# Side-chain requirements for a minibinder against CcmA

A surface that mixes charged side chains, exposed backbone and nonpolar patches poses an awkward chemical problem. A binder must cover the nonpolar parts while supplying partners for the polar groups it separates from water. The site studied here, on the cytochrome c biogenesis ATP-binding export protein CcmA from Sutterellaceae, was of this kind, and the binder was a 70-residue miniprotein.

Target sequence: MNQDSDHQKAPAASLRAEGITCVRGERCLYEGLCFEAEPGAVLRLAGPNGAGKTTLMRIVAGLLTPTEGKIFWGGRDTKELGGDFRADLLYIGHLNGVKEELTCLENLRTNATLFGREASREACLDALKQVGLRGFEEEPVRFLSQGQHRRASLSRLYLSEDIPLWILDEPFTALDVKGVASLCRLIERHAASGGITLMTTHQESGLSTPGYRELDVSDFSPARRRARTNPEVTHA

Starting binder sequence: SLREDIRQAIEDHGFNYDVSERTGFVQAITLPADDDDESEEEYDARFEALFPDLAERVFELIEAHDAAQQ

Predicted starting complex, target first:
């Protein structure tokens, strides 16, 4: 009987970044960047625009190779895990990835199916409602605003509660007050189930979860890193 | 199968993909690098220009699969 190997699918892995260095062109954005996110963590990436927040999210998602350093998932190098790591994550970046001639419902179902998520019509309609697209489900996307395009893309989260790692780039920006509240409840529920969220946001979200933390990526810039490693000027 | 047809569509449209050994499904779709100097913004623009055609093809495959299940 192979019972113990089945228990290795046990809950929640931790996410860990070790020594991440990122150089873009001639500019080093950060070096030696480290963090750990345990099950239930909601980690907000902070820092000014251009500090490398989106780049770090892409590094964690395996879409961009860092200059130095590694990402670990459940103690294993994510490069070794490959597609099995990616099955444990959902990345919603800046791109909406829609076909404008298709409806919101068609786009959502197509995207879900492409990545192996079966979604009933009812589940898709509820997901679109949660992002404020009730009444627009059968409208071709080309007739919708860019904010509505963004909301259509975000609806995928409501089909993805069982995915343990969420990486969300500015998920609140296009949502109205009800949409923000709904997404906060979703993130809190995900965290309560042992999920991990890595996100950026320019606005206070109202999230209420014990695992909420911030990481200012600019603390790892070369200048700020050097200041941290030489904090004292005292003499013996 | 629909899964195999989707993988073929991804390849036909010039994308790379990863498959999970645990689930057997596609989990990531990327473009090959255009050159070493491509910025993230340039990559994103290429992706947005090409992905809608793949999405349309996948929609057509889903519709055909659904019809065959009737």
């Amino acid at each position: 009987m192979n019972q113990d190997s089945d228990h290795q699918k046990a809950p929640a892995a931790s996410l860990r970044a070790e020594g991440i260095t990122c150089v873009r062109g001639e500019r080093c954005l950060y070096e030696g960047l480290c963090f750990e996110a345990e099950p239930g963590a909601v980690l907000r990436l902070a820092g000014p625009n251009g500090a490398g927040k989106t780049t770090l999210m892409r590094i964690v998602a395996g879409l961009l190779t860092p200059t130095e350093g590694k990402i670990f998932w459940g103690g294993r190098d994510t490069k070794e895990l490959g597609g099995d790591f990616r099955a444990d994550l959902l990345y919603i970046g800046h791109l909406n990835g829609v076909k404008e001639e298709l409806t919101c419902l068609e786009n959502l179902r197509t995207n879900a199916t492409l990545f192996g998520r079966e979604a009933s019509r009812e589940a898709c309609l509820d997901a679109l409602k949660q992002v404020g697209l009730r009444g627009f489900e059968e409208e071709p996307v080309r007739f919708l605003s860019q904010g509505q395009h963004r909301r259509a893309s975000l609806s995928r989260l409501y089909l993805s509660e069982d995915i343990p790692l969420w990486i969300l780039d500015e998920p609140f920006t296009a949502l109205d007050v009800k949409g923000v509240a709904s997404l906060c409840r979703l993130i809190e529920r995900h965290a309560a189930s042992g999920g991990i969220t890595l996100m950026t946001t320019h606005q206070e979200s109202g999230l209420s979860t014990p695992g909420y933390r911030e990481l200012d990526v600019s603390d790892f810039s070369p200048a700020r890193r050097r200041a941290r490693t030489n904090p004292e000027v005292t003499h013996a | 199968s629909l899964r195999e047809d989707i993988r073929q569509a991804i390849e036909d449209h010039g994308f790379n993909y990863d498959v999970s050994e645990r689930t057997g499904f596609v989990q990531a779709i990327t473009l090959p690098a255009d050159d070493d100097d491509e910025s993230e913004e340039e990559y994103d623009a290429r992706f947005e220009a090409l992905f809608p055609d793949l999405a349309e093809r996948v929609f057509e495959l889903i519709e055909a699969h659904d019809a065959a299940q009737q």

All structures and effects on binding described here came from computation, not experiment.

In the starting model, the binder's two strands and the loop between them lay against target Asp84, Arg86, Asp88 and the nonpolar Leu114 and Phe115. Its second helix ran from target Arg24 and Arg58, along the loop containing Leu95 and Lys99, to Thr110 and Thr113. Each round made one replacement in the parent, the best design up to that point, and was judged against it.

## The second helix near target Lys99 and Glu106

In round 1, changing binder phenylalanine 59 to tyrosine seemed to leave predicted affinity about where it was. Both rings rested against target Leu102 and Glu106, and the new hydroxyl added a hydrogen bond to Glu106. Elsewhere, binder Glu48 lost its hydrogen bonds to the backbone of target Asn96 and Gly97. The new bond may have done little more than replace bonds to water, and the parent was kept.

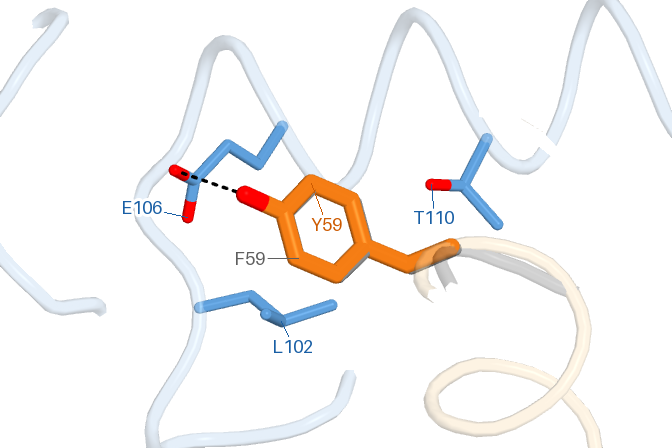
Binder phenylalanine 59 to tyrosine near target Leu102, Glu106 and Thr110, with the old side chain gray, the new one orange and target residues blue. Dashes in these pictures mark polar contacts in a single prediction; only those that persist from model to model count as bonds in the text.

Round 2, proline 52 to aspartate, yielded a binder computed to be roughly equivalent to the parent. Aspartate preserved the proline's contact with target Lys99 and added a salt bridge to it, but also came close to the like charge of target Glu101. Attraction and repulsion may have cancelled, and binder Asp53 and Glu56 already paired with that lysine. Proline stayed.

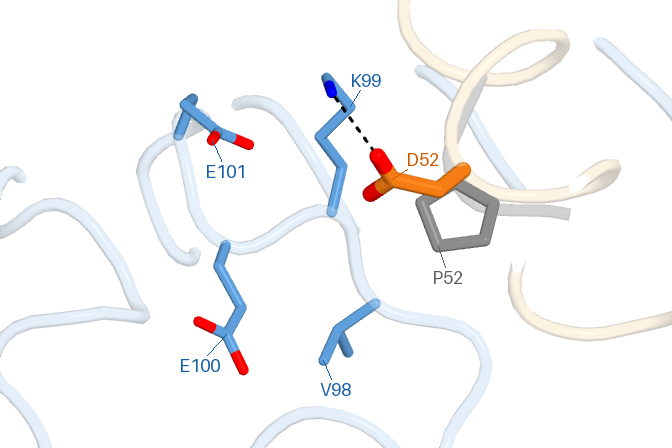
Binder proline 52 to aspartate beside target Val98, Lys99, Glu100 and Glu101.

## The loop facing target Asp84 and Asp88

What arginine 22 to methionine produced in round 3 was weaker predicted binding. The binder's arginine had formed a salt bridge with target Asp88 and hydrogen bonds with Asp84, whereas methionine only grazed Asp84. An uncharged side chain presumably had little to offer this acidic patch, and the replacement was discarded.

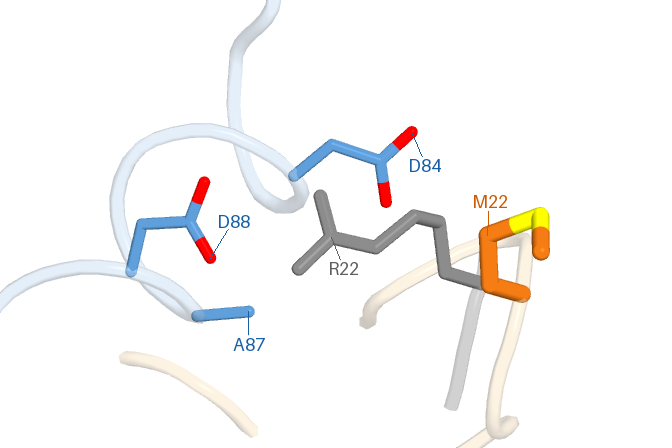
Binder arginine 22 to methionine near target Asp84, Ala87 and Asp88.

## Positions facing target Lys99, Arg86 and Arg58

Proline 52 to alanine, in round 4, appeared to make little difference to modelled affinity. Alanine still touched target Lys99, although binder Ile29 lost contact with target Leu114 and Phe115. Together with round 2, this suggested that position 52 needed neither the proline ring nor a charge. The parent was unchanged.

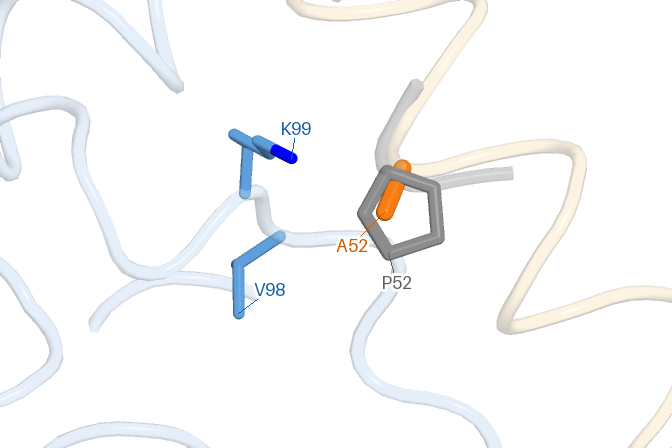
Binder proline 52 to alanine beside target Val98 and Lys99.

Applied to the binder's first strand in round 5, aspartate 18 to glutamate gave much the same predicted binding as the parent. The longer acid gave up a salt bridge with target Arg86 for a hydrogen bond to the backbone of Gly83, while binder Gln27 gained one to the backbone of target Phe115. This looked like an even exchange of polar contacts, and aspartate was retained.

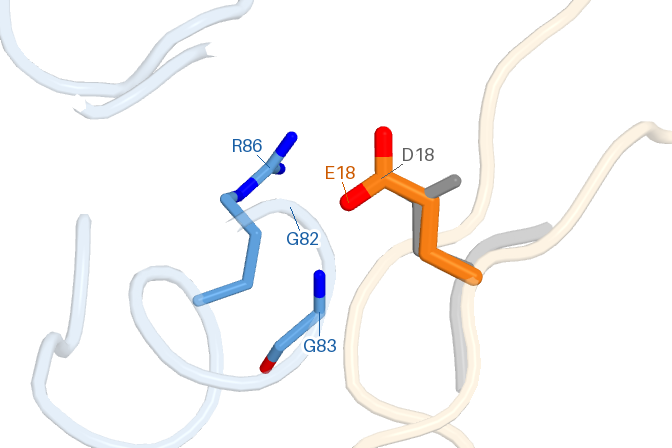
Binder aspartate 18 to glutamate near target Gly82, Gly83 and Arg86.

In round 6, aspartate 44 to glutamate, in the second helix, produced weaker computed binding. Either acid formed a salt bridge with target Arg58 and lay against Leu95, so the contacts did not explain the decline. The extra methylene may have been harder to accommodate, or more costly to immobilize. It was not carried forward.

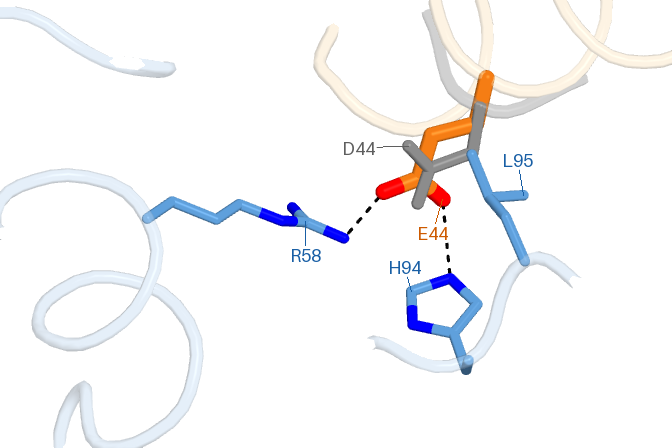
Binder aspartate 44 to glutamate near target Arg58, His94 and Leu95.

## Rings near target Leu102 and Gly116

Round 7, phenylalanine 59 to histidine, seemed to leave predicted affinity essentially unmoved. The smaller, more polar ring kept the contacts with target Leu102 and Glu106, though neighbouring binder Val58 lost touch with target Leu114. Since tyrosine had behaved similarly, the position apparently accepted rings of differing polarity. Phenylalanine remained.

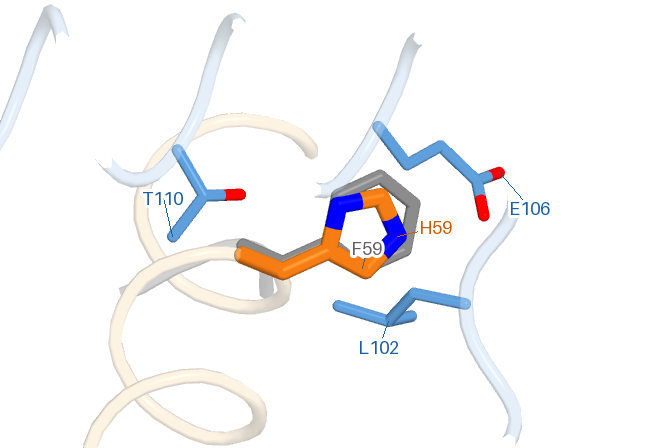
Binder phenylalanine 59 to histidine near target Leu102, Glu106 and Thr110.

Phenylalanine 25 to tyrosine, made in the binder's loop in round 8, yielded a design modelled as comparable to the parent. Each ring lay over target Gly116, and the hydroxyl found no partner on the target, which was consistent with the lack of change. The parent was again kept.

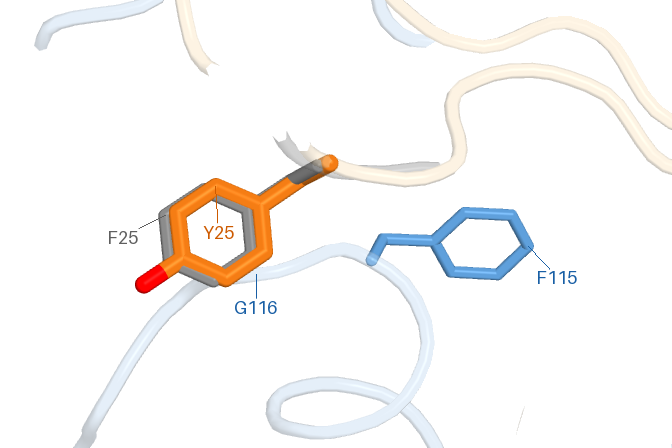
Binder phenylalanine 25 to tyrosine beside target Phe115 and Gly116.

## The second helix at target Arg58 and Thr113

The product of aspartate 44 to tyrosine, in round 9, was far weaker predicted binding. Tyrosine touched target Arg58 and Leu95 but could not reproduce the salt bridge. Because glutamate had kept the charge and still fared worse than aspartate, both size and charge probably mattered here, and tyrosine failed on both. Aspartate stayed in place.

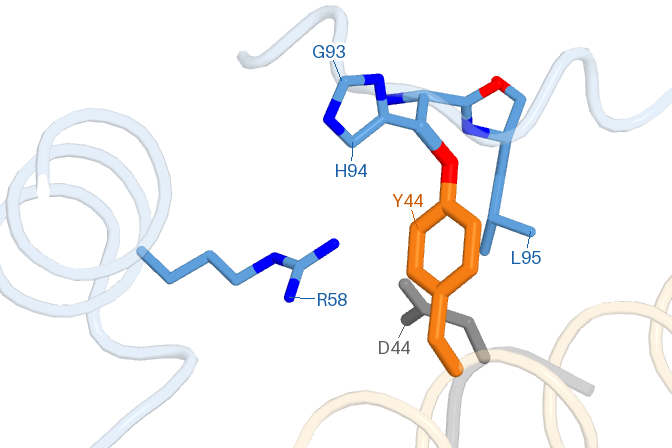
Binder aspartate 44 to tyrosine near target Arg58, Gly93, His94 and Leu95.

In round 10, isoleucine 62 to histidine appeared to lower the computed affinity. The binder's isoleucine had spanned target Thr110 and Thr113. Histidine touched and hydrogen-bonded to Thr113 but no longer engaged Thr110. A branched aliphatic group probably fitted the threonines' methyl groups better than a flat, polar ring, and isoleucine was retained.

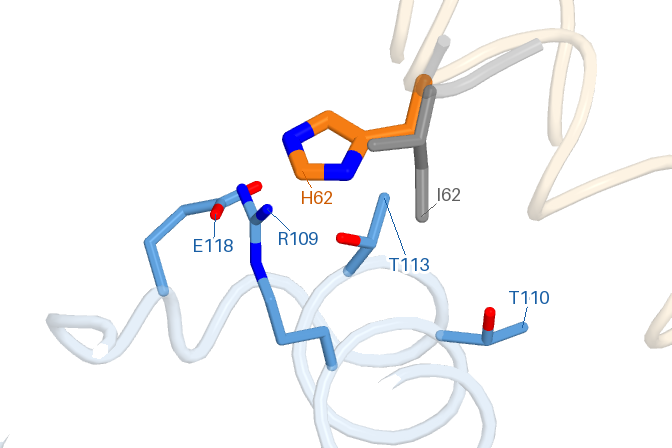
Binder isoleucine 62 to histidine near target Arg109, Thr110, Thr113 and Glu118.

## The loop between the binder's strands

Glutamate 21 to tryptophan, applied in round 11, gave a binder predicted to be on a par with the parent. It removed a like charge near target Asp84 and preserved the hydrogen bond from the binder's backbone to that residue. The indole made no new contact, suggesting that this position contributed mainly through its backbone. The replacement was not adopted.

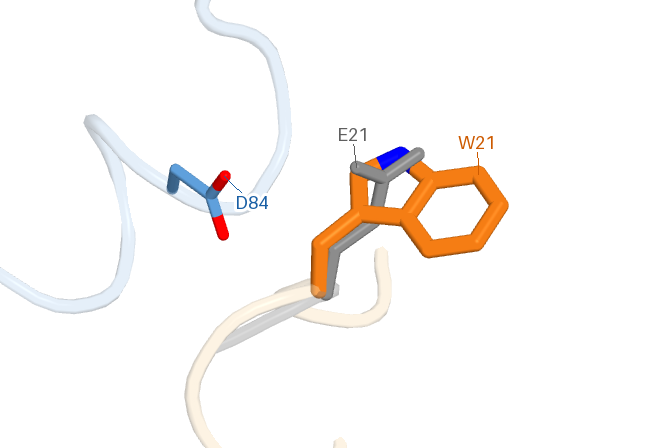
Binder glutamate 21 to tryptophan beside target Asp84.

What phenylalanine 25 to methionine produced in round 12 was practically unaltered modelled binding. Methionine covered target Gly116 as both rings had done, so this contact apparently did not require an aromatic group. The parent stood.

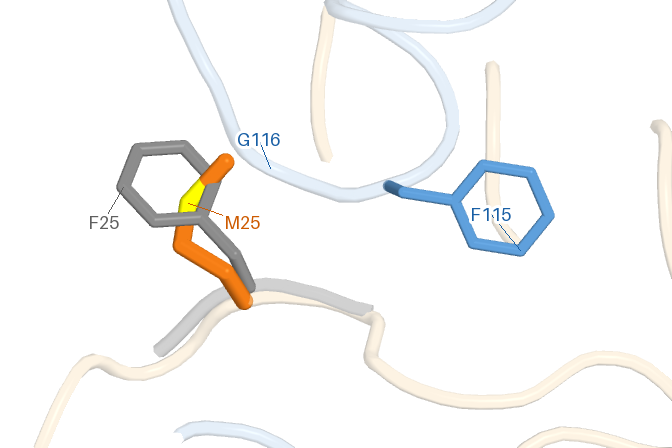
Binder phenylalanine 25 to methionine beside target Phe115 and Gly116.

## The second helix along target Leu95 to Val98

In round 13, glutamate 48 to serine seemed to reduce predicted affinity. The binder's glutamate had lain along target Leu95 and hydrogen-bonded to the backbone of Asn96 and Gly97, while serine scarcely reached Leu95. Those bonds had also vanished in rounds 1, 5 and 8 without a net penalty, so lost coverage of Leu95 was perhaps the likelier cause. Glutamate was kept.

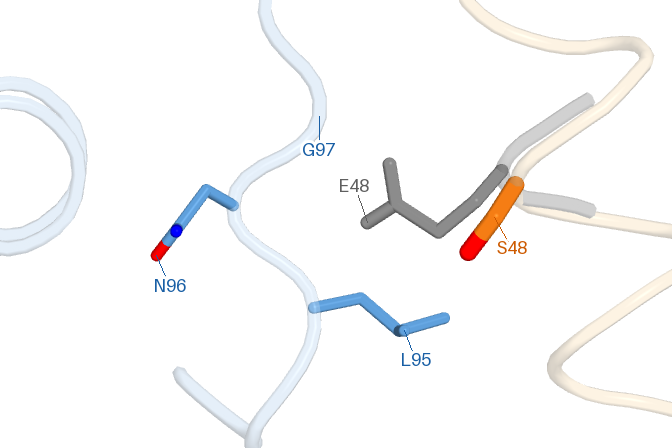
Binder glutamate 48 to serine near target Leu95, Asn96 and Gly97.

Round 14, alanine 55 to leucine, yielded a binder computed to hold the target more tightly. Alanine had made only glancing contact with target Lys99, Leu102 and Thr110, whereas leucine reached Val98 and settled against it. The larger side chain plausibly filled a gap and buried more nonpolar surface. This design became the parent.

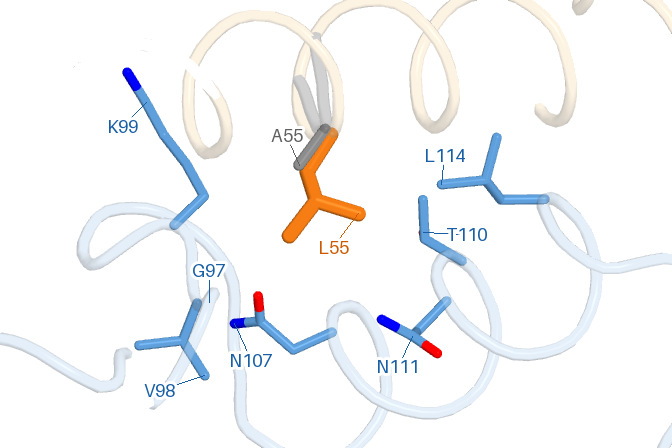
Binder alanine 55 to leucine among target Gly97, Val98, Lys99, Asn107, Thr110, Asn111 and Leu114.

## The second strand beside target Arg86

What glutamine 27 to serine produced in round 15, on the Leu55 parent, was tighter predicted binding. Serine kept the glutamine's contacts with target Arg86 and Ala87 and added a hydrogen bond to the backbone of Gly83. A short side chain may have made that bond at little cost in flexibility. The gain came despite the loss of a distant salt bridge between binder Asp66 and target Arg109, and the replacement was carried forward.

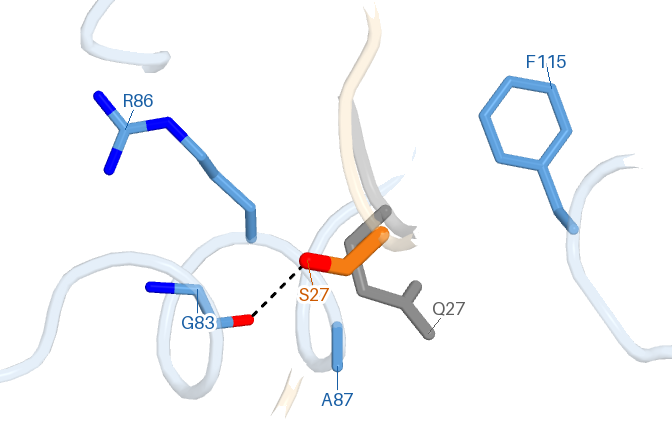
Binder glutamine 27 to serine near target Gly83, Arg86, Ala87 and Phe115.

## The resulting complex

The best design combined alanine 55 to leucine with glutamine 27 to serine. It was predicted to bind far better than the starting design, and its interface was modelled with confidence. In that model, binder Leu55 touched target Thr110 and Asn111 as well as Val98.

Final binder sequence: SLREDIRQAIEDHGFNYDVSERTGFVSAITLPADDDDESEEEYDARFEALFPDLLERVFELIEAHDAAQQ

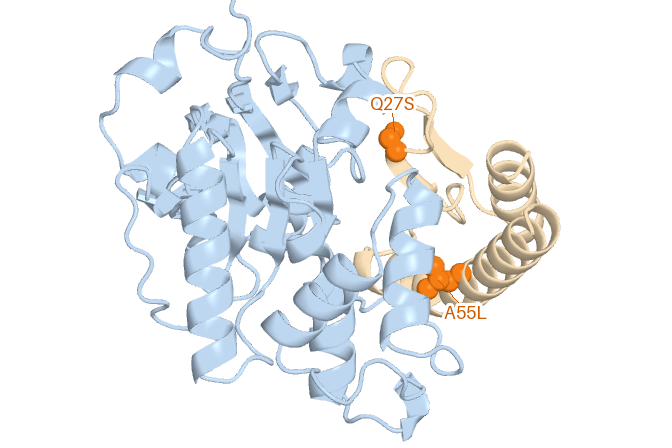
The whole final complex, with the target pale blue, the binder pale orange and the side chains that differ from the start as orange spheres.

## What the site asked of a binder

The predictions favored a short acid at binder position 44, against target Arg58, and arginine at 22, against target Asp84 and Asp88. They favored aliphatic side chains at 55, reaching target Val98, and at 62, spanning Thr110 and Thr113. Position 48 did better with glutamate, long enough to cover target Leu95, and position 27 with a small hydroxyl-bearing residue near the Gly83 backbone.

Binder Ile10, Val26, Ile29, Phe51 and Val58 covered target Leu114 and Phe115, while binder Glu40, Asp53 and Glu56 paired with target arginines and lysine, but none of these was varied. Positions 18, 21, 25, 52 and 59 tolerated the replacements tried, and new polar contacts there brought no predicted gain. The predictions argued against lengthening the acid at 44 and, above all, against exchanging it for a bulky neutral ring. They also disfavored removing the charge at 22, shortening 48 and placing a polar ring at 62.